# Mutating an antibody Fv against an Actinobacillus pleuropneumoniae calcium-binding protein

The target is a calcium-binding protein from Actinobacillus pleuropneumoniae, possibly just one domain of it.

Target sequence: VTIKSFYNHVDYQFDKLEFADRSITRDELGKQGMALFGTDGDDNINDWGRNSVIDAGAGNDTVNGGNGDDTLIGGTGNDILKGSYGADTYIFSKGHGQDIVYEDTNNDNRARDIDTLKFTDINLSELWFSRENNDLIIKSLLSEDKVTVQNWYSHQDHKIENIRLSNEQTLVSTQVEKMVESMAGFAQKHGGEISLVSPEEVKQYINSLTAAL

Starting Fv, with each chain numbered sequentially: VH: DVQLQESGPSLVKPSQTLSLTCSVTGDSEDDDSLSWIRKFPGNRLEYMGYVNYRGSYRYNPSLKSRISITRDTSKNQYYLDLNSVTTEDTATYYCANIGDDYWGQGTLVTVSA VL: DIVLTQSPATLSVTPGNSVSLSCRASQSIIVNLHWYQQKSHESPRLLIKYAKLSISGIPSRFSGSGSGTDFTLSINSVETEDFGMYFCQQFFDFPDTFGGGTKLEIK

Folding the sequences together gives this model.
Amino acid sequence: VTIKSFYNHVDYQFDKLEFADRSITRDELGKQGMALFGTDGDDNINDWGRNSVIDAGAGNDTVNGGNGDDTLIGGTGNDILKGSYGADTYIFSKGHGQDIVYEDTNNDNRARDIDTLKFTDINLSELWFSRENNDLIIKSLLSEDKVTVQNWYSHQDHKIENIRLSNEQTLVSTQVEKMVESMAGFAQKHGGEISLVSPEEVKQYINSLTAAL
Amino acid sequence: DVQLQESGPSLVKPSQTLSLTCSVTGDSEDDDSLSWIRKFPGNRLEYMGYVNYRGSYRYNPSLKSRISITRDTSKNQYYLDLNSVTTEDTATYYCANIGDDYWGQGTLVTVSA
Amino acid sequence: DIVLTQSPATLSVTPGNSVSLSCRASQSIIVNLHWYQQKSHESPRLLIKYAKLSISGIPSRFSGSGSGTDFTLSINSVETEDFGMYFCQQFFDFPDTFGGGTKLEIK
């Protein structure tokens, strides 16, 4: 079941959907999952279903997946994605802009939830990892695209466990921390600013770093 | 190409301030940044600190408040001041670009009474 | 501070033979290590970046390997111009630190 253009400022509260030939209860809809689509404008999408796929579209969107194992796609624009409960997957692709992934939990269920940040078309060699205050910054070397994982450093439970690249390589949080620290040393050797470094030198360094993880 | 040259006194008395200048010539993407490194007798190297292109600096904690690294971008010159020197500060002093690929020739500074 | 231990302190070699110089870090520095050569009365010269990356103008007989805590500089077929001091430098955790050096000398 697909519901489009309904989720601009929606707090979703019905018991069932009725069709000419059958009905689906709210519980059945949550179990089957939903495909939810935003508009080209700024949307605020709050979902209560389980295992939903949410594509917020263009615009600067705010998405809350709620319960269940959700797939969150911000689309173009600068988006805020909150998976909340469940093992959620955040989808990021070239051109998706500057997005924030917000991890917020203080309960035991978070220790068992394995969230994934997936880069569908971006290789590890195209990404730069850094720390700003308590946030992890994952920036494209080829564009202005950026993912901020908010509060990554505030508590161990705020870390996204898996970062998956286009070649299906997955980095766990301890490998990400090694990359952040090594890349800080590299940046120091270039005055703190890698944008002026030869692209070939940066690529060679990243390849050597990833081979050593 | 970048060329770096250290200049300053070769002899300094204890308790005085050691002041060195690094003059940078040629073109470099690191025009506004520089490192100071020293080599003690016995071949021990110590990274003293740097200034980056934004004017931010970082000093080796072993030198605490004794060290100051400054720059004059209009002259393309960088300065090292080391206060309250002792004979333990006798070393060859090098400036280098912040990536450490280009080093000056070094200048030996002896601290003695 | 991260301590770099270089061994051996002195390495005697006949020109034409190959050698390996060791640098060990007190904690993992992953690949954040440079190798330098310093000949008598000269400034240090960067030989190898980031543990194993080659540098234009450095003879191909110099190569680097290792990651984490154990690093090696290899010199294939040592030439008379190669004698001098060799240093490693880490830049994983500030302040940068250097190893104590290995003196390469003629046997």

Every structure and every effect on binding described here comes from computation, not experiment.

## 1. Light N32H

The predicted change for light N32H is a large decrease in binding. In CDR-L1, Asn32 sits against the target's helical Ser182 and hydrogen bonds to its side chain and backbone. The mutant cannot be placed reliably, so its contacts are unknown, but a bulkier, rigid imidazole probably cannot reproduce the amide's geometry. The starting Fv remains the working design.

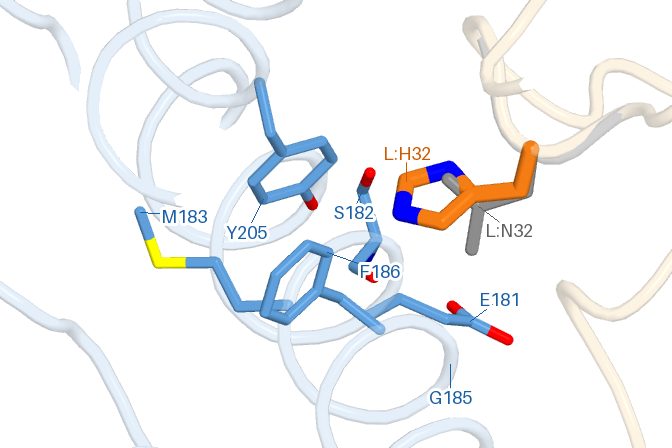
Light N32H overlaid on the earlier pose near target Ser182, with the old side chain gray, the new one orange and target residues blue. Here and below, any dashes link polar atoms that lie close in one sampled model; only those that persist from model to model count as bonds in the text.

## 2. Light D96L

For light D96L, the computation gives weaker binding. Asp96 in CDR-L3 forms a salt bridge with target Lys189 and a hydrogen bond with target Gln188. Leucine's side chain can do neither, which likely explains the loss, although the mutant's pose is too uncertain to check. Asp96 stays.

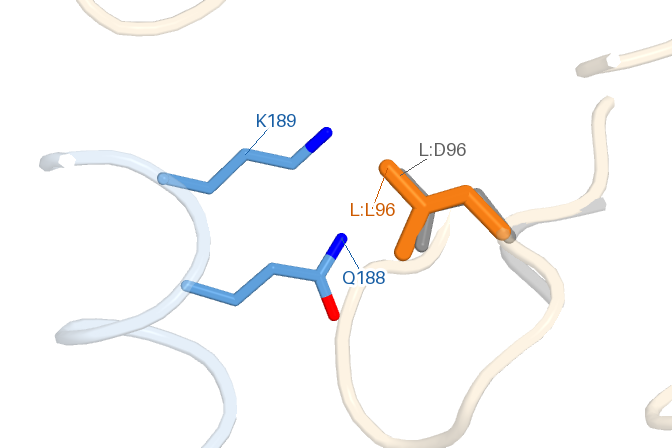
Light D96L overlaid on the earlier pose, with target Gln188 and Lys189.

## 3. Heavy D100N and light N32H/K49R

Heavy D100N with light N32H/K49R is predicted to weaken binding greatly. Heavy Asp100 in CDR-H3 pairs with target Lys189, and light Lys49 in the framework pairs with target Glu201. Asparagine removes the first charge, while arginine keeps the second but changes its shape. No dependable pose emerges. N32H was already very damaging alone, so we cannot judge the other mutations, and none is kept.

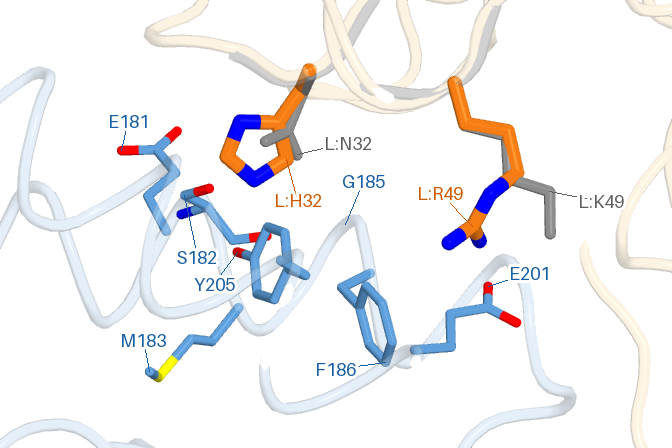
Light N32H/K49R overlaid on the earlier pose, with target residues including Ser182 and Glu201.

## 4. Heavy R54Y

If heavy R54Y is made, predicted binding is far better. Arg54 in CDR-H2 forms a salt bridge with Glu193 in a target loop, whereas tyrosine lies against that glutamate and hydrogen bonds to it. Next door, heavy Tyr53 gives up its own hydrogen bond to Glu193 and meets target Leu196. An unfavorable approach between light Asp93 and target Glu181 also disappears.

A broad ring may suit this loop better than a flexible charge, though the shifts elsewhere could contribute. This becomes the working design.

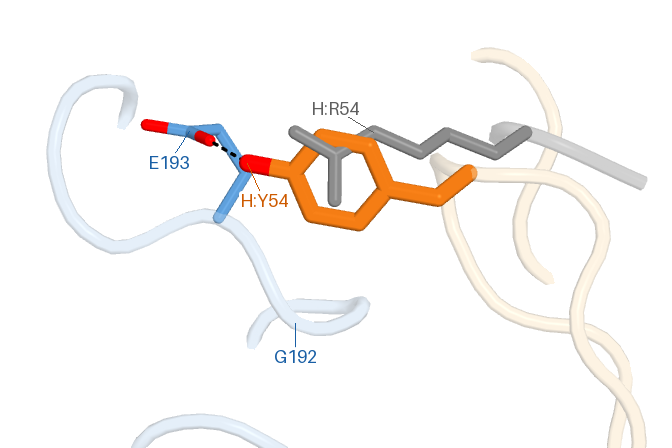
Heavy R54Y beside target Gly192 and Glu193.

## 5. Light F92V

After light F92V, the model shows a gain in affinity over the working design. Phe92 in CDR-L3 rests against target Glu181 and Ser182, while valine touches only Glu181. The contacts alone do not explain the gain; perhaps the ring is too bulky for this polar stretch of helix. Val92 is carried forward.

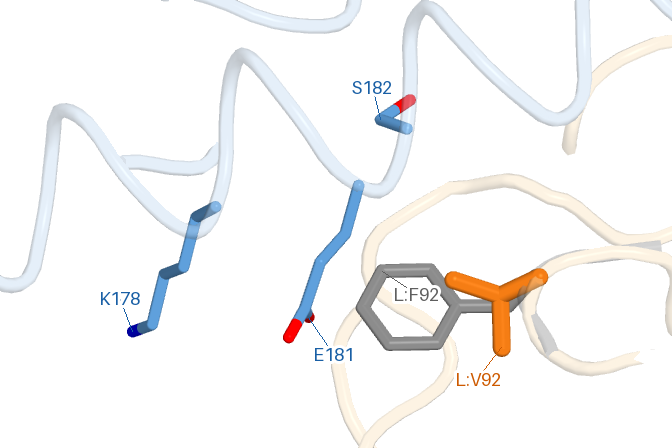
Light F92V with target Lys178, Glu181 and Ser182.

## 6. Heavy Y54N/G99I and light F91T

The binder with heavy Y54N/G99I and light F91T is expected to bind far less tightly than the working design. Heavy Tyr54 covers target Gly192 and Glu193, and light Phe91 in CDR-L3 lies over target Gly185 and Lys189. Both lose their rings. Heavy Gly99 in CDR-H3 hydrogen bonds to Lys189 backbone to backbone, a close approach that isoleucine could obstruct. Without a trustworthy pose or separate tests, the blame cannot be divided. All are dropped.

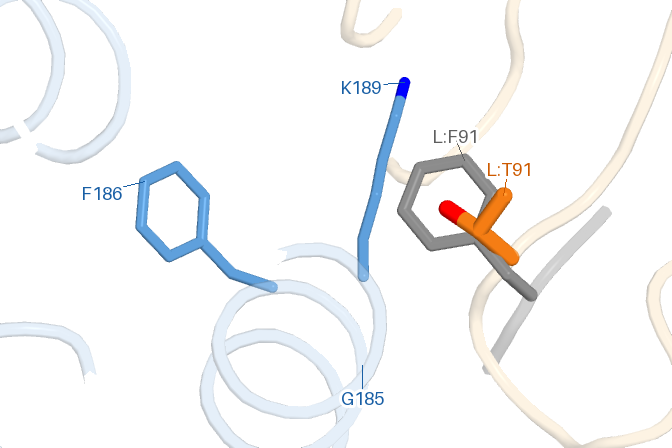
Light F91T with target Gly185, Phe186 and Lys189.

## 7. Light L53I

The predicted change for light L53I is essentially none. Leu53 in CDR-L2 leans on target Gln204, and isoleucine keeps that contact while also reaching target Tyr205. These similarly sized hydrophobic side chains seem interchangeable here, and the working design keeps leucine.

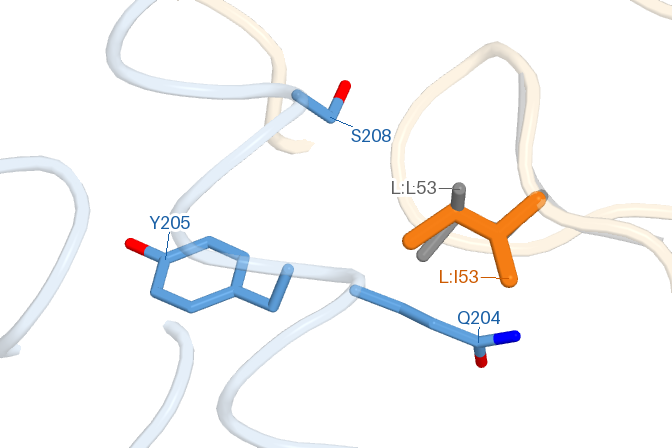
Light L53I with target Gln204, Tyr205 and Ser208.

## 8. Heavy I98E

Heavy I98E computes as a weaker binder. Ile98 in CDR-H3 nestles against target His190 and Gly191. Glutamate leaves them for a salt bridge with target Lys189, but heavy Asp100 loses its own bridge to that lysine and ends up near the like-charged target Glu201. With light Asp96 also nearby, the extra acid appears merely to compete for the lysine. The mutation is discarded.

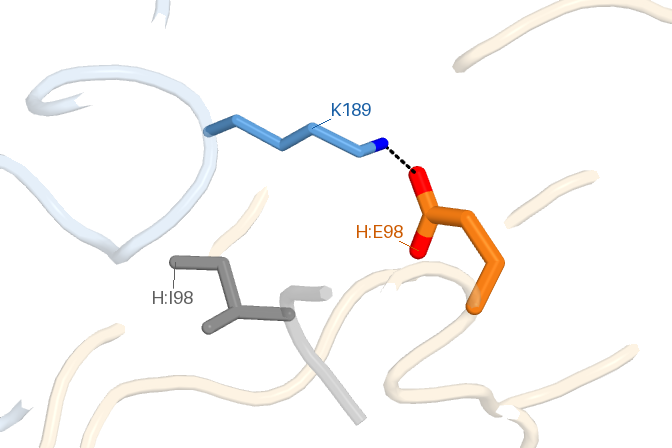
Heavy I98E beside target Lys189, with the old binder overlaid on the new pose.

## 9. Light F91T

On its own, light F91T weakens predicted binding. Threonine still touches target Lys189 but no longer covers target Gly185, and light Asp96 loses its salt bridge to the lysine. A new contact between light Leu53 and target Ser208 does not compensate. Glycine leaves a flat patch on a helix, so the phenyl ring plausibly fills that space and helps position Lys189. Phe91 stays.

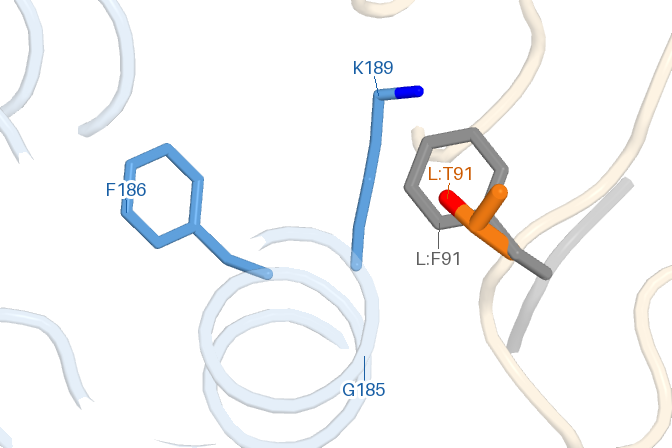
Light F91T alongside target Gly185, Phe186 and Lys189.

## 10. Heavy S33T/I98S and light L53I

With heavy S33T/I98S and light L53I, binding is predicted to be better. Heavy Ser33 in CDR-H1 only grazes target Gly191, whereas threonine fits against target His190 and Gly191 and hydrogen bonds to their backbone. Heavy Ser98 largely vacates that spot, just brushing target Lys189 and His190. Light Ile53 touches target Gln204 and Ser208, and light Val31 also gains contact with Ser208.

L53I was neutral alone, which points toward the heavy pair: shrinking residue 98 may let Thr33 settle in. Neither was tested separately, so that remains an inference. All three enter the working design.

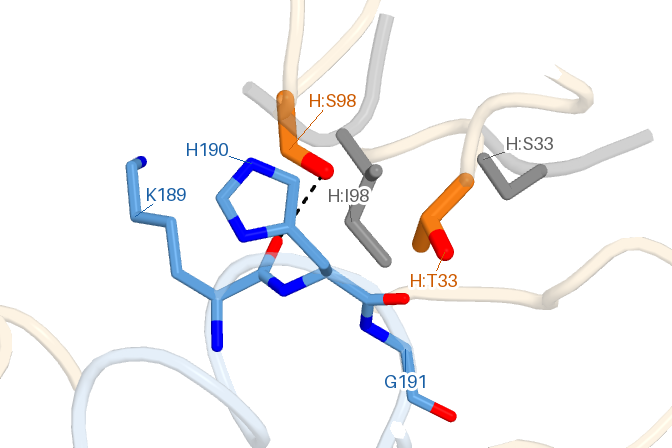
Heavy S33T/I98S with target Lys189, His190 and Gly191, with the old binder overlaid on the new pose.

## 11. Heavy S98G

After heavy S98G, predicted affinity is on a par with the working design. Serine's faint contacts with target Lys189 and His190 dwindle to a glancing one with His190, and heavy Tyr53 slips off target Leu196. The side chain at 98 seems to contribute little in this background. Serine is retained.

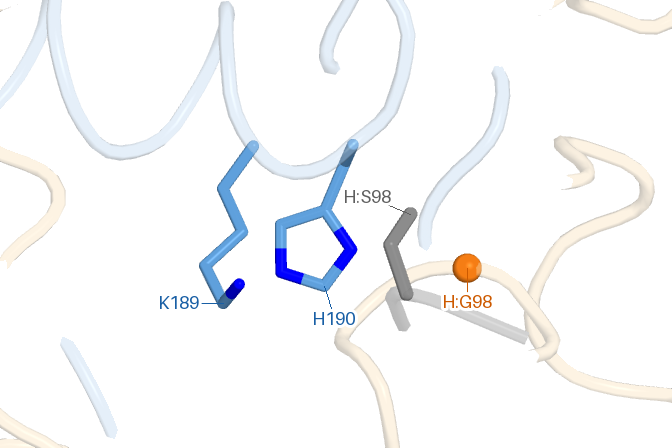
Heavy S98G near target Lys189 and His190.

## 12. Heavy T33H/Y54M and light I30H

The binder with heavy T33H/Y54M and light I30H should, by the model, bind less tightly. Heavy His33 still contacts target His190 and Gly191, but its hydrogen bonding moves to the backbone of target Lys189. Heavy Met54 hardly reaches target Glu193, where tyrosine lay against both Glu193 and Leu196.

In CDR-L1, light His30 keeps isoleucine's contacts with target Lys178, Glu181 and Ser182 and adds a hydrogen bond to Glu181. Light Asn32 gains one to target Tyr205. These additions may be outweighed by losing the ring at heavy 54, but no mutation is isolated. The working design stands.

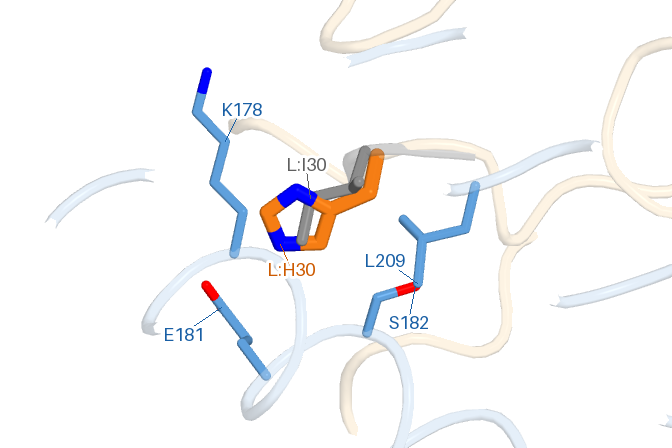
Light I30H with target Lys178, Glu181, Ser182 and Leu209.

## 13. Light K52I

Predicted binding registers no real change for light K52I. Lysine and isoleucine at this CDR-L2 position both rest against target Ser208, suggesting that the contact needs some aliphatic surface and no particular charge. Lys52 stays.

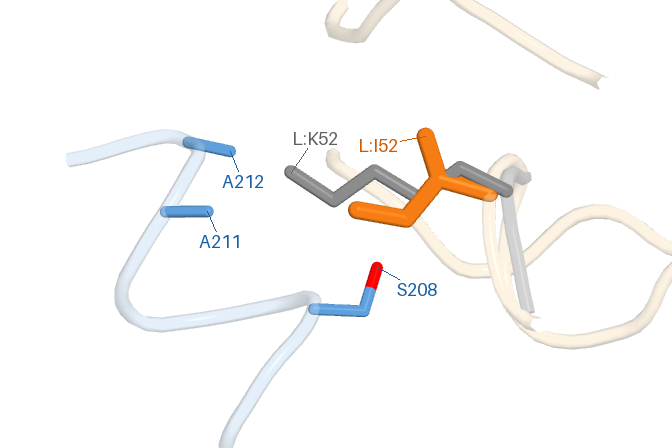
Light K52I with target Ser208, Ala211 and Ala212.

## 14. Light Y50H/F94Y/D96S

Light Y50H/F94Y/D96S gives much weaker computed binding. Tyr50 in CDR-L2 lies against target Phe186, Glu201 and Tyr205, with hydrogen bonds to Glu201 and, through backbone, Ser208. The shorter histidine keeps only the aromatic contacts. In CDR-L3, Tyr94 skims target Gln188 where phenylalanine sat firmly, and Ser96 gives up the Lys189 salt bridge without finding a stable partner.

Heavy Thr33 also loses its hydrogen bond to target His190, and heavy Tyr53 leaves target Leu196. The result fits the earlier cost of replacing Asp96, though any of these mutations could contribute. None is kept.

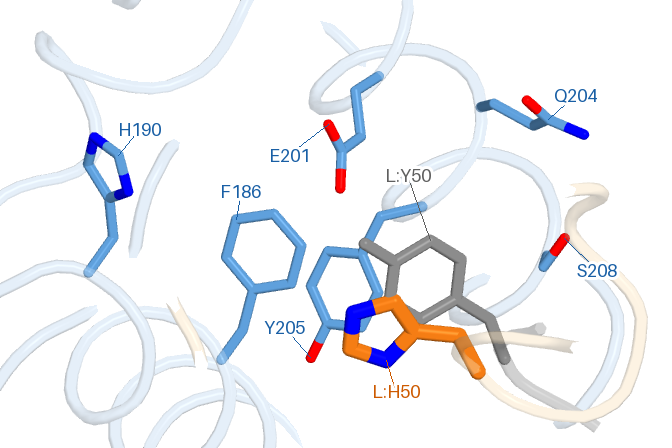
Light Y50H with target residues including Phe186, Glu201, Tyr205 and Ser208.

## What the predictions favor

The best design is mutant 10, carrying heavy S33T/R54Y/I98S and light L53I/F92V. It has a confidently modelled interface and far better predicted binding than the starting Fv.

Final sequence: VH: DVQLQESGPSLVKPSQTLSLTCSVTGDSEDDDTLSWIRKFPGNRLEYMGYVNYYGSYRYNPSLKSRISITRDTSKNQYYLDLNSVTTEDTATYYCANSGDDYWGQGTLVTVSA VL: DIVLTQSPATLSVTPGNSVSLSCRASQSIIVNLHWYQQKSHESPRLLIKYAKISISGIPSRFSGSGSGTDFTLSINSVETEDFGMYFCQQFVDFPDTFGGGTKLEIK

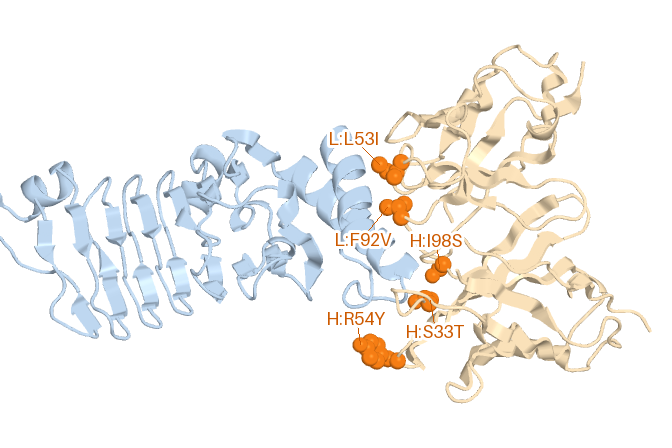
The final complex, with the target pale blue, the binder pale orange and side chains that differ from the start as orange spheres.

On the target helix bearing Ser182 and Lys189, the predictions favor a compact amide at light 32, an aromatic ring at light 91 and an acid at light 96. Valine is preferred to phenylalanine at light 92, beside target Glu181.

From target His190 to Leu196, they favor tyrosine at heavy 54 and, as a pair, threonine at heavy 33 with a small residue at heavy 98. Around target Glu201 and Tyr205, light Lys49 and Tyr50 supply a salt bridge and aromatic contact, though neither was tested alone. Light 52 and 53 both tolerate isoleucine.

Avoid histidine at light 32, shrinking light Phe91, removing the charge at light 96, or crowding target Lys189 with another acid at heavy 98. A new salt bridge or hydrogen bond need not improve predicted binding when existing contacts are lost along the way.